Scientist: A tryptophan stands out at this site on a galectin from Oryzias. The target sequence is: MAPNMVIQNMPFKVGQTVAIAGTNTPNAANFSVNIGHNDENYALHLNPRFDACGQRNTIVCNSLEKGCWKEEVFPGGFGFFKGKNFKIIIKLTCGGFLITLPDGFQFTFPNRLHSDEYSYFCFVGDVSIRSVEIY

The starting nanobody is: QVQLVESGGGLVQAGGSLRLSCAASGYINRLLAIGWYRQAPGKERELVAGIMLSSGRTYYADSVKGRFTISRDNAKNTVYLQMNSLKPEDTAVYYCAAMDYRTLYIDYWGQGTQVTVSS

Folding the sequences together gives this model.
Amino acid sequence: MAPNMVIQNMPFKVGQTVAIAGTNTPNAANFSVNIGHNDENYALHLNPRFDACGQRNTIVCNSLEKGCWKEEVFPGGFGFFKGKNFKIIIKLTCGGFLITLPDGFQFTFPNRLHSDEYSYFCFVGDVSIRSVEIY
Amino acid sequence: QVQLVESGGGLVQAGGSLRLSCAASGYINRLLAIGWYRQAPGKERELVAGIMLSSGRTYYADSVKGRFTISRDNAKNTVYLQMNSLKPEDTAVYYCAAMDYRTLYIDYWGQGTQVTVSS
């Protein structure tokens, strides 16, 4: 089974913001928003878990570096509902990703890959993506 | 390209213990979690326990908390399920299973090992 959507060669640079709008499936267990260089190098793995891997209504963030997962971060917040529309806002800075969840909760995740540009996006799991807009 | 091989099942009396093993091989870098599911006759397959490969964090179904312990030996790419205080309702085929991070789905299953708990 493959990712629900993959976008390649779409530059997302330091200083820019990406708005991601989508819908969770009615029986969603979890999904992920991934930004990086390719399918083995995610600068951001953003994984909302409704009920998966022993966690309920929990956001998990990590990076994937040359196929190896690094330290998980649990920023708090959630803001997703099964079967409902959402919008996630992510700003890329030199220091990291500033993430705004649908309920307005904000947190940062460090830019562990230290790139000033990422052009690979994939969206996985119990989600349907309507739009991805970089500004 | 991930293979999971279970061992350690068998027949045991109620109150007894068994230890299941799951040896993982192939492209294990694809995995986010490894765990155990079970299926009793006439029932749906259900989660028993799991372990996150990134952090080692474990999780359990309510029906087995305090009785079962999942662990791993990274040197051997092996995950264990220690099952204590077994009850007849624990009788099932136990499957080792693994989640792929590219799907967030349990894409890899072992062939299963029978556990039978007699009263």

How does the binder meet that tryptophan?

Colleague: Numbering sequentially along each chain, it is target W69, and binder L32, S54 and Y101 rest against it. All structures and binding effects here, however believable, are computed rather than measured.

Scientist: What happens in the first round, with S54G/G56S in CDR2?

Colleague: The pair is predicted to boost binding greatly and becomes the incumbent, the design later substitutions build on. Binder S54 lay against target W69 and hydrogen-bonded to E72, whereas glycine only grazes W69 and K70. Position 56 has no lasting contact either way. Binder R57 gives up hydrogen bonds to target C53 and Q55, leaves the like charge of R49 and settles against F74. Glycine may let the loop rearrange, though this round cannot separate the substitutions.

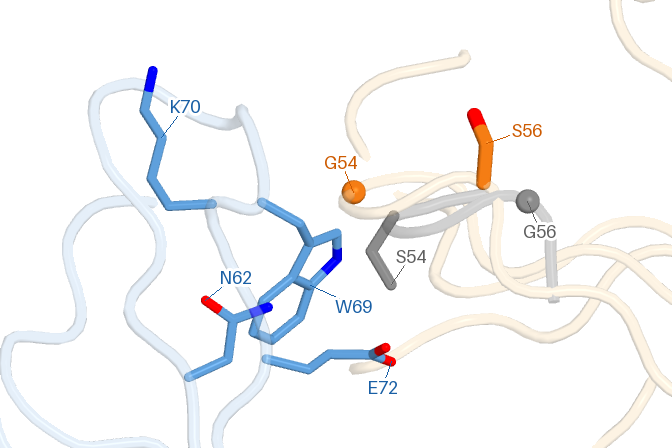
S54G/G56S is shown near target N62, W69, K70 and E72, with old side chains gray, new ones orange and target residues blue. The close-ups each come from a single predicted structure, whose polar contacts are dashed; a bond that most other predictions lack is treated as absent in the text.

Scientist: And G54V with T103H in CDR3?

Colleague: G54V/T103H is expected to reduce affinity sharply. Binder G54 skimmed target W69 and T103 touched M1, but the variant has no reliable placement. Branched valine might crowd the loop, or histidine might be responsible.

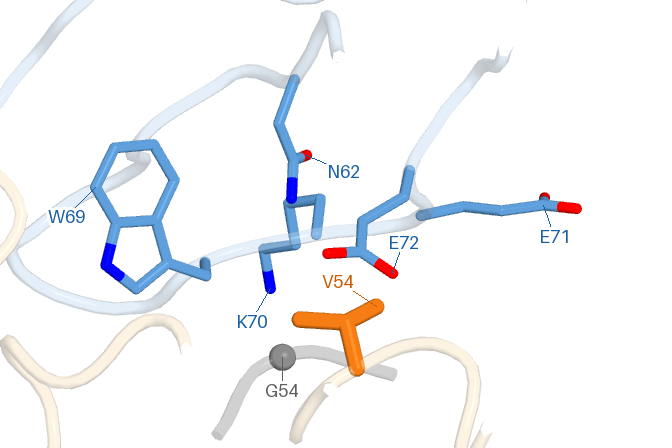
G54V is shown with target N62, W69 and E72.

Scientist: What about replacing two arginines, R57H/R102Y?

Colleague: That is predicted to diminish binding greatly. Binder R57 lay against target F74, and R102 formed a salt bridge with D39. Tyrosine cannot supply that charge, a possible cost, but the new contacts are too uncertain to read.

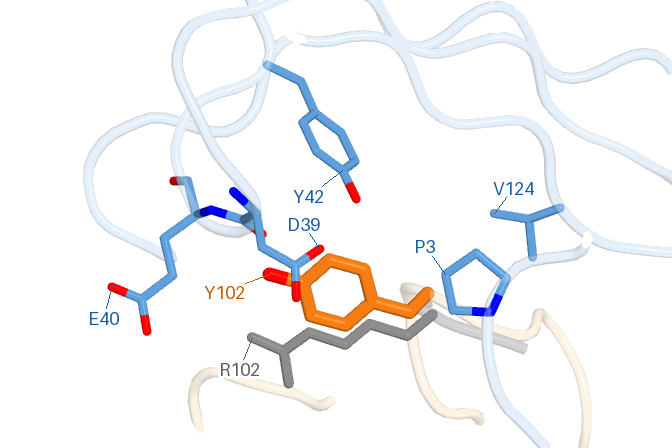
R102Y is overlaid on the earlier design's pose beside target D39, E40 and Y42.

Scientist: How does L104D fare alone, in CDR3?

Colleague: A large reduction in affinity is expected, with no dependable binding position. Leucine covered target N30, F31, S32 and V124. Aspartate is shorter and charged, so stripping its water to sit on that partly nonpolar patch is probably costly.

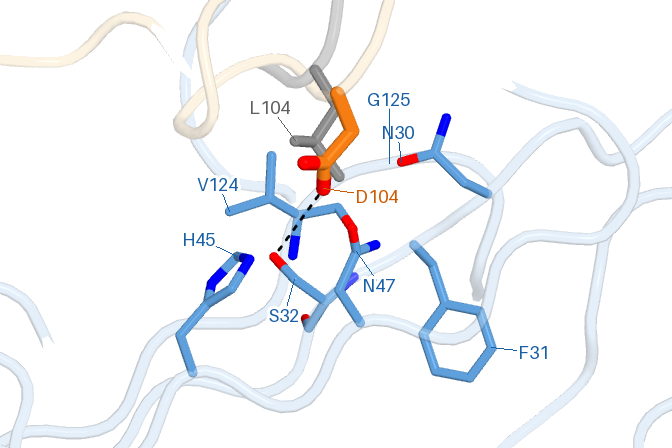
L104D is shown with target N30, F31, S32 and V124.

Scientist: What comes of R57E/Y101W?

Colleague: Predicted binding diminishes steeply, and the binder's placement is unclear. Binder R57 had touched target F74, while Y101 nestled against target Y42, L64 and W69 and hydrogen-bonded to the D39 backbone. Either the reversed charge or the bigger ring without a hydroxyl could matter.

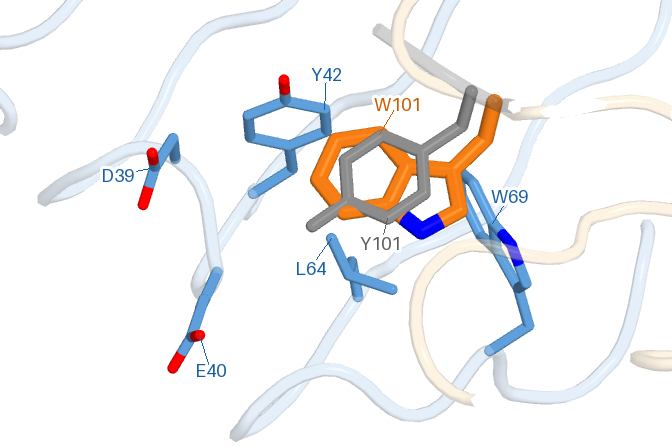
Y101W appears among target D39, Y42, L64 and W69.

Scientist: And A33E, in CDR1?

Colleague: It is expected to enhance affinity and joins the incumbent. Alanine made no persistent contact; glutamate forms a salt bridge with target R49 and touches C53. Pairing that positive charge is the likely benefit. Binder framework residue L47 also replaces M99 against target C53, while the backbones of binder G54 and L104 gain hydrogen bonds to target E72 and N30, respectively.

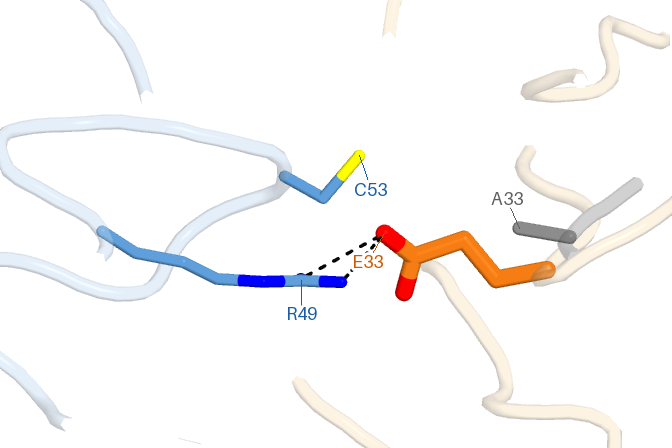
A33E is shown with target R49 and C53.

Scientist: What does G54S do, restoring the original serine?

Colleague: It is predicted to diminish binding substantially. Glycine bonded to target E72 through its backbone. Serine hydrogen-bonds to target N62 and E72 and touches W69, but binder L31 loses its backbone bond to W69. Despite the added local contacts, the loop seems to prefer no side chain here, which also fits the valine result.

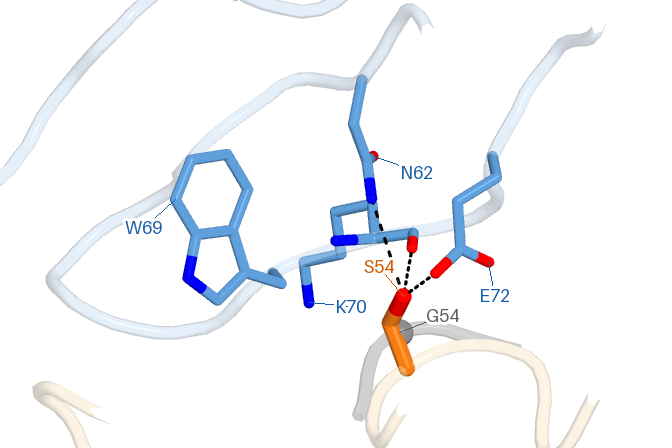
G54S is drawn beside target N62, W69, K70 and E72.

Scientist: How about R102T/T103S?

Colleague: Expected affinity is much reduced. Binder position 102 trades its salt bridge with target D39 for a hydrogen bond to the M1 backbone, while serine at 103 still touches M1. I suspect the lost charge pair, although both substitutions could contribute.

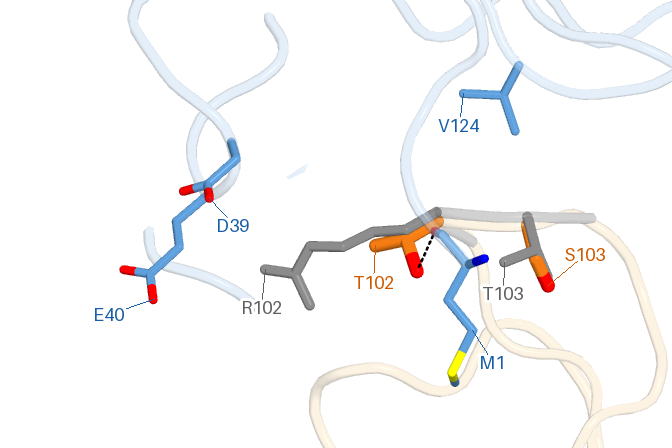
R102T/T103S is shown with target M1, D39, E40 and V124.

Scientist: And the round with L31I/L104T?

Colleague: Together they are predicted to diminish binding severely, leaving no trustworthy pose. Binder L31 had a backbone bond to target W69, and L104 covered the patch around V124. Both replacements branch next to the backbone, which might disturb the loops, and threonine offers less nonpolar surface.

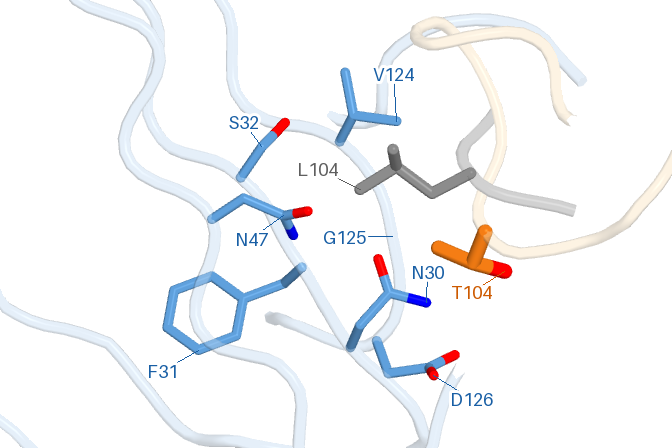
L104T appears with target N30, F31, S32 and V124.

Scientist: What about I106F, further along CDR3?

Colleague: This one is expected to reduce affinity. Isoleucine only brushed target C53, whereas phenylalanine sits against it. The contacts do not explain the loss.

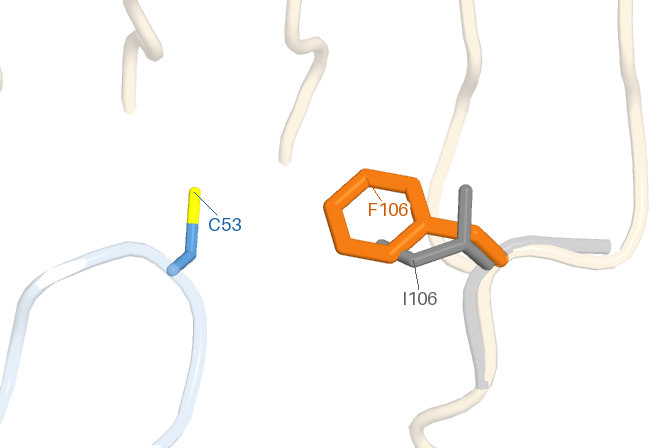
I106F is shown beside target C53.

Scientist: What follows from N29H/T103F?

Colleague: Greatly diminished binding is predicted. Binder position 29 still just grazes target G67, and phenylalanine at 103 reaches A2 as well as M1. Elsewhere, binder E33 loses its salt bridge, L31 its backbone bond and L47 its contact. Binder R57 regains a bond to target Q55 but approaches the positive R49 again. That suggests a costly shift across the interface.

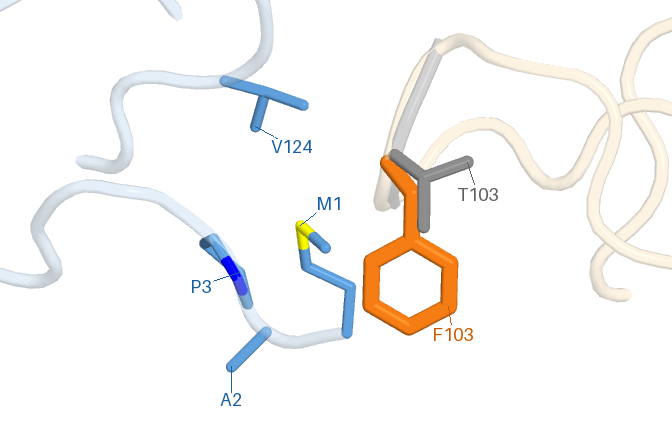
T103F is drawn with target M1, A2, P3 and V124.

Scientist: And L53A/S55G, in CDR2?

Colleague: The pair is predicted to boost binding, so both enter the incumbent. Binder L53 hardly reached target E72, whereas alanine rests on W69. Glycine at 55 gives up serine's side-chain bond to target E72 and its contact with E71, but keeps the backbone bond to E72. Binder M52 gains contacts with target Q55, V60 and F74, though binder L31 loses its bond to W69. Smaller side chains may let the loop seat more closely.

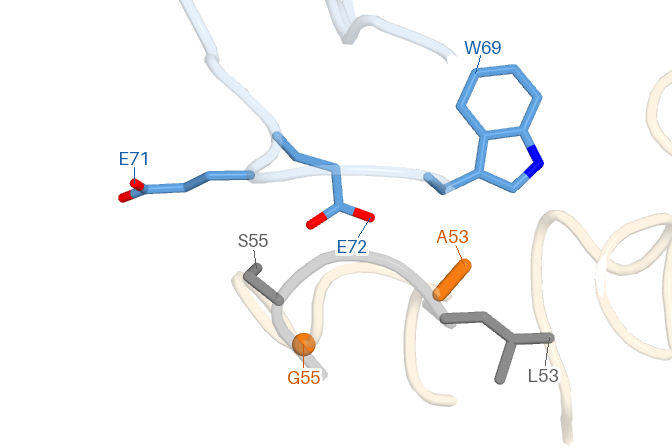
L53A/S55G is shown with target W69, E71 and E72.

Scientist: How does R102N/L104I compare?

Colleague: It is expected to reduce affinity considerably. Asparagine touches target P3 instead of pairing with D39. Isoleucine keeps most of leucine's patch, exchanging target S32 for G125 and adding a backbone bond to N30. The missing charge may matter again, but so may the altered shape.

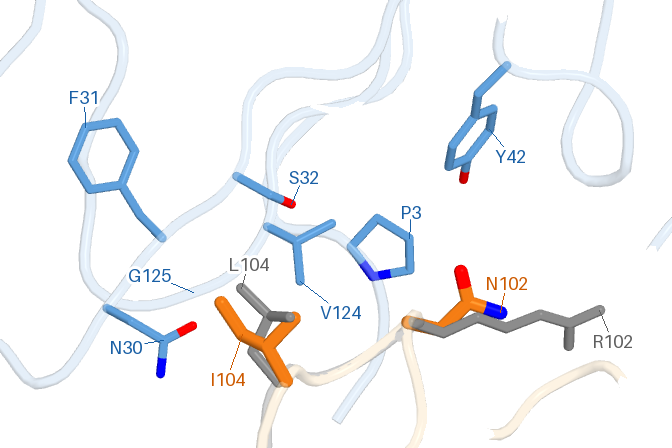
R102N/L104I appears with target P3, N30, F31, V124 and G125.

Scientist: And R102K by itself?

Colleague: Predicted binding is essentially unchanged, so the incumbent keeps arginine. Lysine preserves the salt bridge with target D39 and adds a backbone bond to N4. This suggests that positive charge matters more here than which residue carries it.

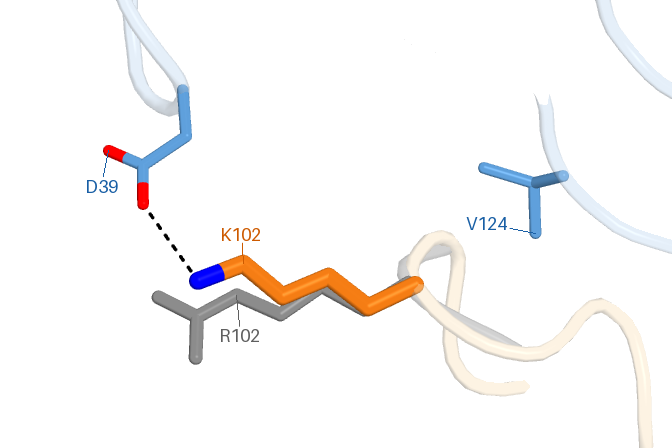
R102K is shown with target D39 and V124.

Scientist: What does N29T/L104F do?

Colleague: It is predicted to diminish binding by a wide margin. Binder position 29 still touches target G67, and phenylalanine extends leucine's contacts to target N47 and G125. However, binder L47 parts from target C53, M52 from Q55, and binder G55 loses its bond to E72. The ring may be levering the binder away, though its effect is not isolated.

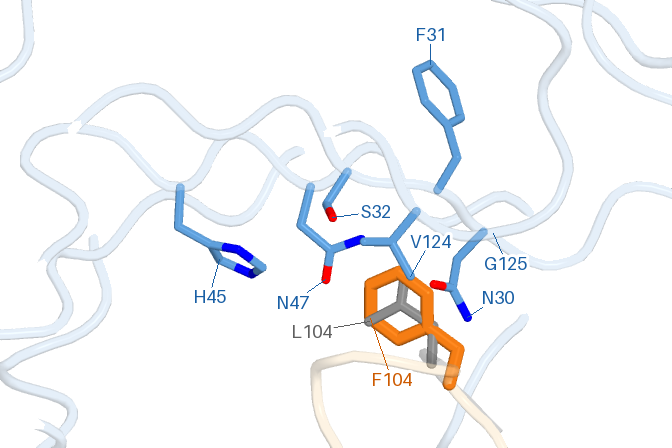
L104F is drawn among target N30, F31, S32, N47, V124 and G125.

Scientist: Which design is best overall?

Colleague: The one carrying A33E/L53A/S54G/S55G/G56S, which is expected to enhance affinity greatly over the start. Its sequence is: QVQLVESGGGLVQAGGSLRLSCAASGYINRLLEIGWYRQAPGKERELVAGIMAGGSRTYYADSVKGRFTISRDNAKNTVYLQMNSLKPEDTAVYYCAAMDYRTLYIDYWGQGTQVTVSS

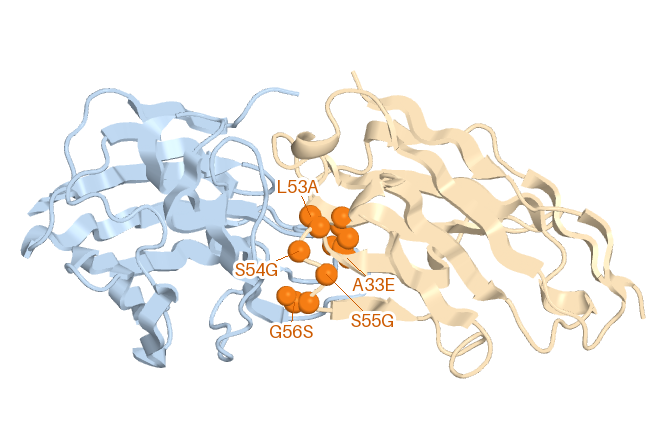
The final complex shows the target in pale blue and the binder in pale orange, with side chains that differ from the start as orange spheres.

Scientist: So what does this target want from a binder?

Colleague: The predictions favor two charge pairs: glutamate at binder 33 facing target R49, and arginine or lysine at 102 facing D39. They favor small CDR2 residues, especially glycine at 54, with the backbone of 54 to 56 bonding to target E72 and binder M52 lying against target V60 and F74. Binder L32, A53 and Y101 supply nonpolar surface around target W69, and leucine at 104 suits the patch around V124.

They argue against a side chain at binder 54, aspartate at 104 and phenylalanine at 106. A neutral 102, a bulky 103 and other replacements at 104 also look unfavorable, though that evidence comes only from paired substitutions.